# Nanobody variants against a DUF982 domain-containing protein

Our target was a DUF982 domain-containing protein.

Target sequence: MMEIQWGQPVAFVLPHDGEIERFSTIEKVRYWLRRRWPVSDAAQDTALAKVESAMDCMSPVEEARRAFLVAALTAGFEPTDAH

Starting nanobody, numbered sequentially rather than by an antibody scheme: EVQLVESGGGLVQPGGSLRLSCAASGRITSAYFLAWYRQAPGKGRELVAGILDEDLIVYADSVKGRFTISRDNAKNTLYLQMNSLRPEDTAVYYCVAYDLSSDGSSPDPGSLIHYWGQGTLVTVSS

The two are predicted to dock like this:
């Protein structure tokens, strides 16, 4: 596997079951967008396209990360904080 | 530190319009995802609309075609134009800013830096 910087890991409380899911690698992000995404919308499509482009070294990882975070928020994923 | 203050809520008849504003006290960069959430009594918070840039604007299905989100980075302000309001739109509306930059410095792994306003009440009633 290619070593790709994703930035800081991010964790969400999932809307269906309240479980916490952590996203620390771009490979896990792609897997979830392809196989485990709870909605089918434009934010998901944009995130997957940017993630695949970043994994092909054709665009910045930062764009893929931002698009994924937007897709997660729109899918109802709630960011976990230390409160 | 970013502080967010919502305004423009109030009582309106069904079919009416309101425009919500959210003023930020800190600088909001293009790496911030700005959003409106709402919470009706006895219900959880739900995303209403969000904006990162011109290419990434999202709406909940229940508001598509009726609500328009916009941002003015020069004025540090987020807006929500709400048209054709329905009783089910009654809720406290919250402004939220998510810092999506990769150089967030939280010591708590898995934390996404975000700021919430105090909320503004919108009541749609005949």

Every structure and binding outcome here was computed, not measured.

## The helical face and its surroundings

We began with asparagine in place of the binder's Leu100, a CDR3 residue that rested against target Arg66 and Leu69. With this replacement, the binder likely ranked far below the starting design. No reliable pose emerged. Asparagine is about leucine's size but polar, so it probably suited this greasy patch poorly.

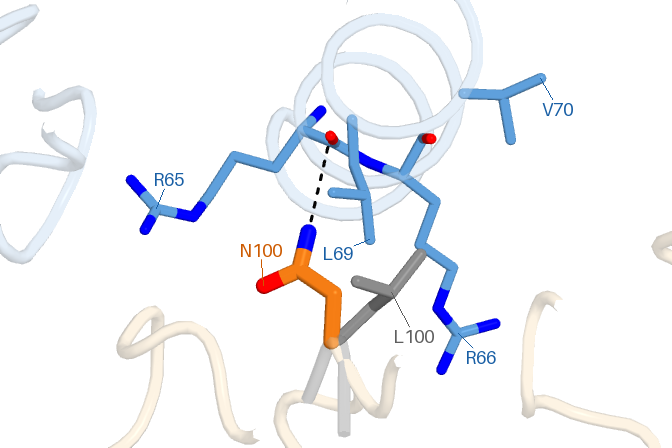
Asparagine (orange) in place of Leu100 (gray), with target Arg65, Arg66, Leu69 and Val70 (blue). Only one of the repeated predictions is pictured each time, with dashes for its possible hydrogen bonds; the description keeps to bonds found in a majority of the models.

Next came lysine in place of Leu100, with threonine in place of CDR3's Ser111, which grazed target Thr80 and Asp81. Following these replacements, the modeled complex showed severely impaired binding. Its geometry was uncertain, but target Arg66 may have repelled the lysine.

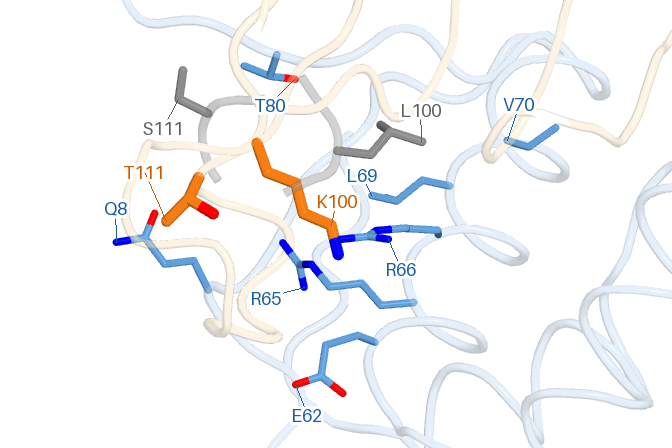
Lysine in place of Leu100 and threonine in place of Ser111, laid onto the earlier pose, with target Arg66, Leu69 and Thr80.

Another design paired glutamine in place of Leu100 with tryptophan in place of Tyr98, a CDR3 residue lying against target Leu73. Our model suggested that the pair hindered recognition. It offered no dependable pose, though polarity at position 100 was again a suspect.

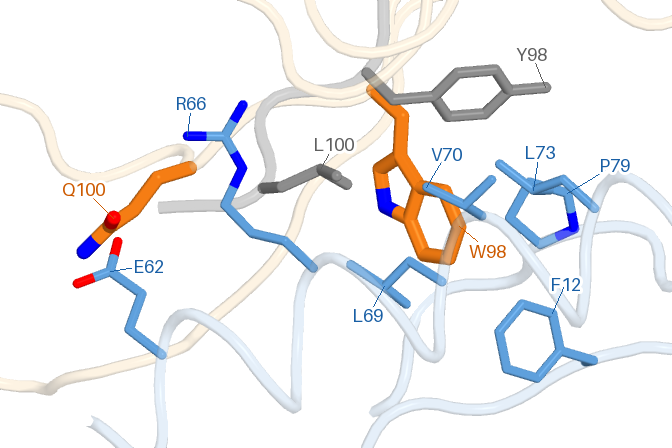
Tryptophan in place of Tyr98 and glutamine in place of Leu100, with target Arg66, Leu69 and Leu73.

Farther along CDR3, methionine went in place of Leu112, which touched target Pro79. With methionine, the binder likely ranked alongside the start, which we kept. The flexible side chain retained Pro79 and reached target Leu69, apparently a fair exchange of one hydrophobic residue for another.

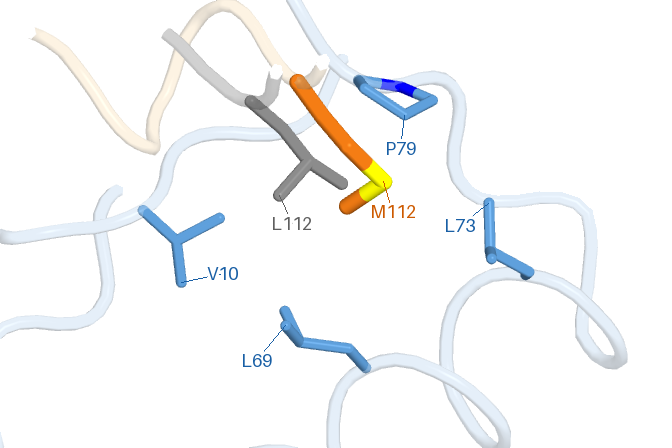
Methionine in place of Leu112, with target Leu69, Leu73 and Pro79.

What about tyrosine in place of Leu100, plus asparagine in place of CDR3's Gly110, whose backbone hydrogen-bonded to that of target Pro9? Following both replacements, predicted binding fell sharply. The binder could not be placed reliably; the ring may have been too bulky, or asparagine may have constrained the loop.

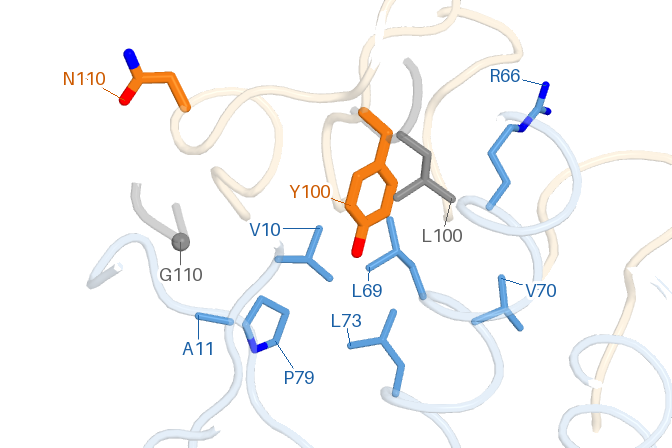
Tyrosine in place of Leu100 and asparagine in place of Gly110, with target Val10, Ala11, Arg66 and Leu69.

In CDR1, Phe33 covered target Val70 and Leu73. The next design had isoleucine in its place, and glutamate in place of CDR3's Pro109, which lacked a lasting contact. Our model suggested that these replacements hindered recognition. The pose was unresolved, leaving lost aromatic surface and a looser loop as possible causes.

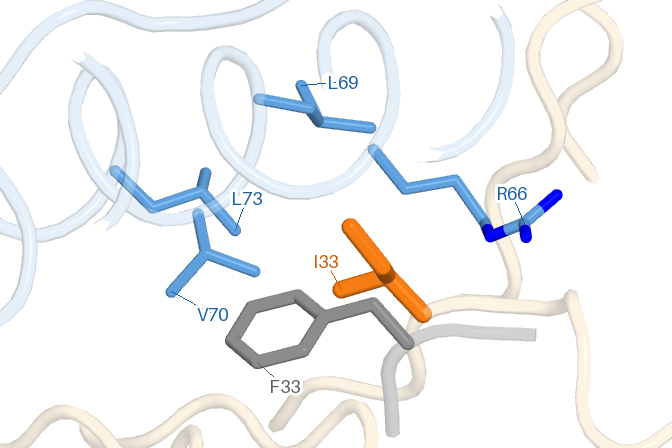
Isoleucine in place of Phe33, with target Val70 and Leu73.

Then came lysine in place of Tyr98, beside target Leu73, and arginine in place of CDR3's Ser101, which brushed target Arg66. With these, the binder likely ranked far below the start. There was no trustworthy pose, but positive charges plausibly fitted badly beside a leucine and an arginine.

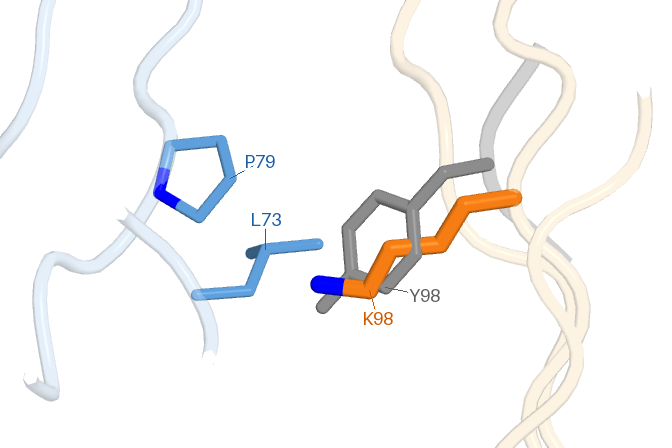
Lysine in place of Tyr98, with target Leu73 and Pro79.

Valine then went in place of both Phe33 and Leu100, which together covered target Arg66, Leu69, Val70 and Leu73. Following this, the computed complex showed greatly impaired binding and no settled arrangement. Valine is hydrophobic but short, so either position may have lost the reach it needed.

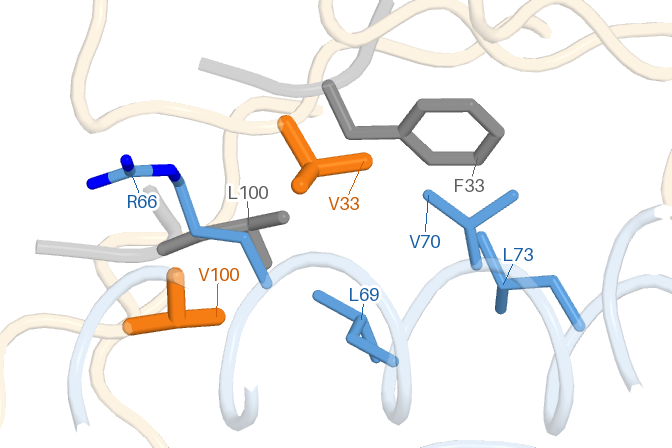
Valine in place of both Phe33 and Leu100, with target Arg66, Leu69, Val70 and Leu73.

Tryptophan in place of Tyr98, the partner of target Leu73, now appeared alone. Our model suggested that it enhanced recognition, making this the best design so far. The larger ring kept Leu73 and reached target Pro79, which probably explained the gain. That also implicated glutamine in the earlier pairing.

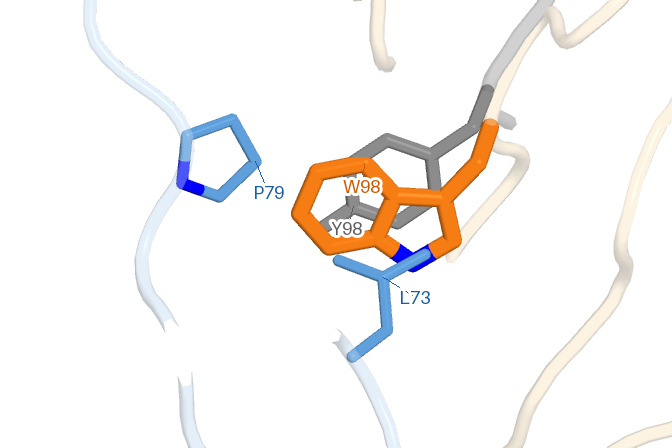
Tryptophan in place of Tyr98, with target Leu73 and Pro79.

From that design came arginine in place of Trp98, which spanned target Leu73 and Pro79, and tyrosine in place of CDR3's Gly104, which skimmed target Gln8. With both, the binder likely ranked below the best design so far. Arg98 kept only Leu73, Tyr104 grazed target Trp6 and Gly7, and binder Leu112 lost its contact with target Leu69. Thinner hydrophobic packing was a plausible cause.

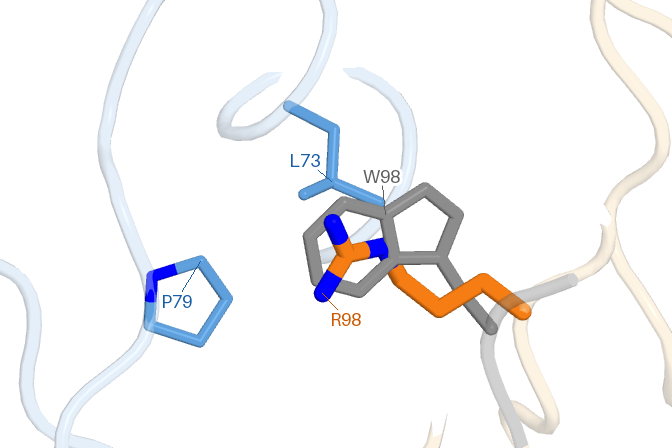
Arginine in place of Trp98, with target Leu73 and Pro79.

In the Trp98 design, Leu100 lay against target Arg66 and Leu69, its backbone hydrogen-bonded to Arg66. Glycine went in its place, with asparagine in place of Ser111, which brushed target Asp81. Following these replacements, predicted binding was much weaker. No clear pose remained; removing leucine's side chain probably left the patch uncovered.

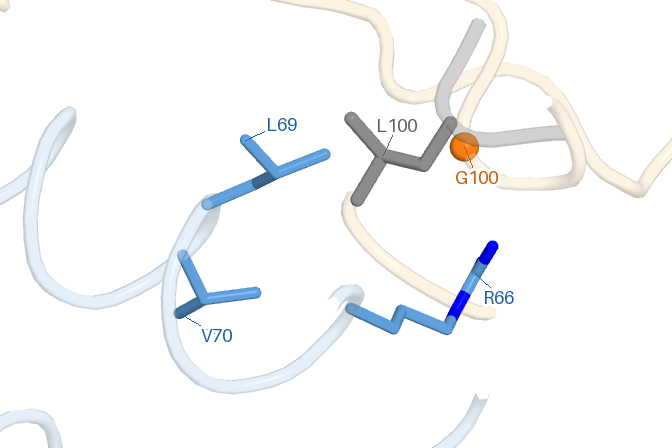
Glycine in place of Leu100, with target Arg66, Leu69 and Val70.

## CDR3 between the strands and the helix

Next was isoleucine in place of CDR3's Ser105, which had no consistent partner. Our model suggested that recognition hardly changed, so the Trp98 design stayed. Ile105 met target Gln8 and Val10, and nearby binder residues gained hydrogen bonds to target Ala11, Arg22 and Thr80. Binder Leu112 lost target Pro79, however, perhaps offsetting those gains.

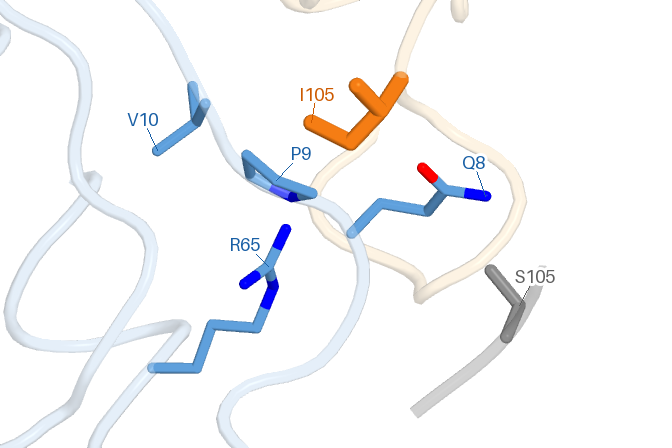
Isoleucine in place of Ser105, with the old binder laid onto the new pose beside target Gln8 and Val10.

Isoleucine in place of Ser105 returned with aspartate in place of Gly110, which by now only grazed target Asp81. With this pair, the binder likely ranked above the best design so far, and both were carried forward.

Ile105 again met target Gln8 and Val10. Asp110 nestled against target Pro9 and Val10, hydrogen-bonded backbone to backbone with Ala11, and formed a salt bridge with Arg22. Binder Pro109 and Ser111 engaged target Thr80, while Leu112 let go of target Leu69 and Pro79. Since isoleucine alone had changed little, aspartate apparently made the difference in this setting, plausibly through its charge.

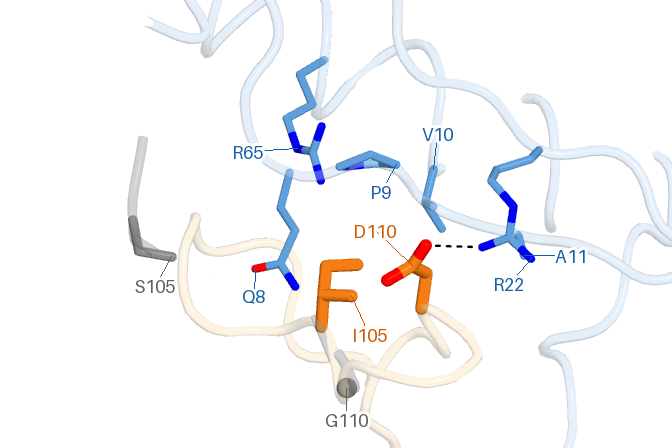
Aspartate in place of Gly110 and isoleucine in place of Ser105, with the old binder laid onto the new pose beside target Gln8, Val10, Ala11 and Arg22.

Aspartate then went in place of Leu100, still against target Arg66 and Leu69, with asparagine in place of CDR3's Pro107, which skimmed target Gln8. Following these replacements, the modeled complex showed drastically impaired binding and no reliable pose. Any attraction to Arg66 seemingly could not repay lost hydrophobic contact or lost loop rigidity.

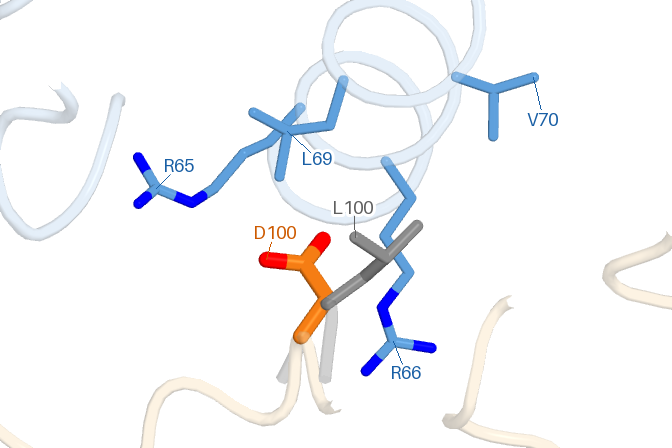
Aspartate in place of Leu100, laid onto the earlier pose, with target Arg66 and Leu69.

Another design put aspartate in place of CDR1's Ala31, which lightly touched target Arg66, and glycine in place of Asp110, the partner of target Arg22 and Pro9 through Ala11. Our model suggested that this hindered recognition. Asp31 formed a salt bridge with Arg66, but Gly110 kept only glancing contacts, and binder Pro109 lost its hydrogen bond to target Thr80. The new bridge apparently did not compensate.

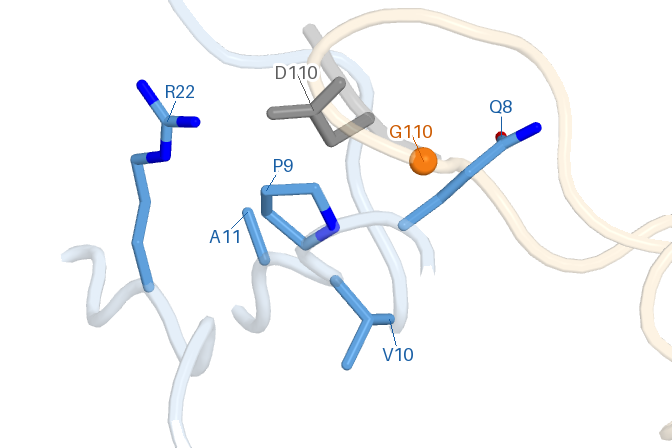
Glycine in place of Asp110, with target Pro9, Val10, Ala11 and Arg22.

## Around target Pro79 and Thr80

We then had tyrosine back in place of Trp98, against target Leu73 and Pro79, and threonine in place of Ser101, which brushed target Arg66. With these, the binder likely ranked above the best design so far, and it took over that role.

Tyr98 now reached both Leu73 and Pro79, while Thr101 made no persistent contact. Binder Leu100 regained its backbone hydrogen bond to target Arg66, and Leu112 returned to target Pro79, although Pro109 left target Thr80. Perhaps the resettled loop no longer needed the larger ring, but neither replacement could be credited alone.

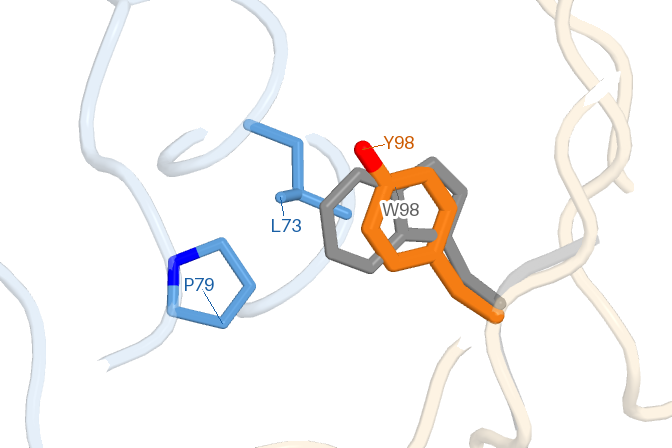
Tyrosine in place of Trp98, with target Leu73 and Pro79.

From there came glutamate in place of Ile105, which lay against target Gln8 and Val10, and alanine in place of Ser111, which hydrogen-bonded to the backbone of target Thr80. Following these replacements, computed binding was far poorer. Glu105 found no stable partner, and Ala111 merely grazed Thr80. Binder Asp110 shifted its packing from target Pro9 and Val10 to Ala11 and Arg22, and Leu100 lost its hydrogen bond. Losing the hydrophobic side chain, the hydroxyl or both may have unseated the loop.

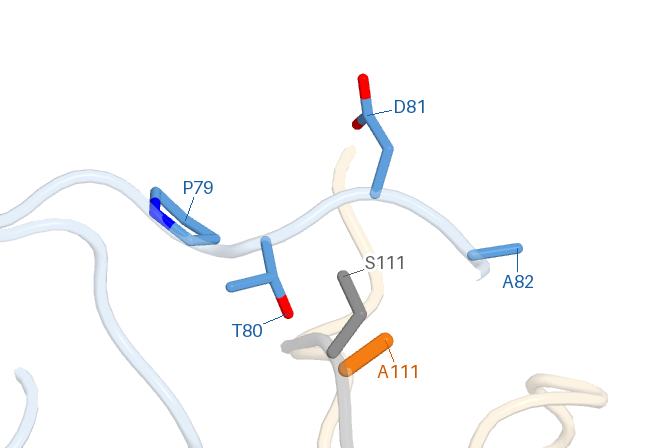
Alanine in place of Ser111, with target Pro79, Thr80 and Asp81.

## The whole interface

The best design overall carried threonine in place of Ser101, isoleucine in place of Ser105 and aspartate in place of Gly110. It was predicted to bind far better than the start, with a confidently modeled interface.

Final sequence: EVQLVESGGGLVQPGGSLRLSCAASGRITSAYFLAWYRQAPGKGRELVAGILDEDLIVYADSVKGRFTISRDNAKNTLYLQMNSLRPEDTAVYYCVAYDLTSDGISPDPDSLIHYWGQGTLVTVSS

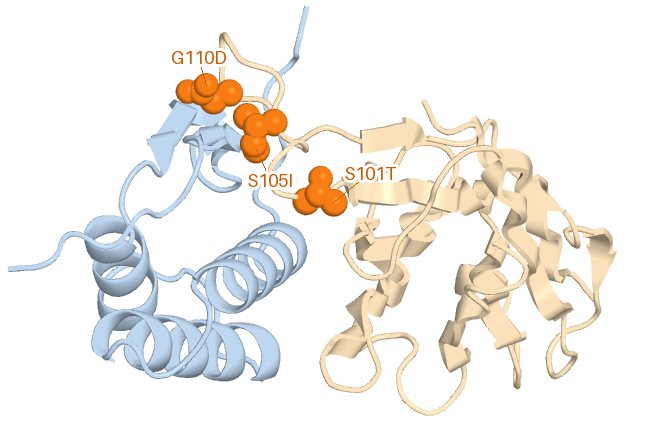
The final complex, with the target pale blue, the binder pale orange and side chains differing from the start as orange spheres.

So what did this target want? The predictions favored hydrophobic cover for its helix from Arg66 to Thr74, supplied by binder Leu100, Phe33 and an aromatic residue at 98, with support from the untested Leu47, Leu52, Leu56 and Val58. Whether tyrosine or tryptophan served better at 98 seemed to depend on the surrounding loop, while position 112 accepted leucine or methionine.

Toward the strands, the predictions favored Asp110 facing target Arg22, together with Ile105 against target Val10 and the Ser111 hydroxyl at target Thr80. They disfavored every design that replaced Leu100. They also disfavored designs with a charge at 98 or 105, or a smaller aliphatic residue at 33, although those replacements always came with another.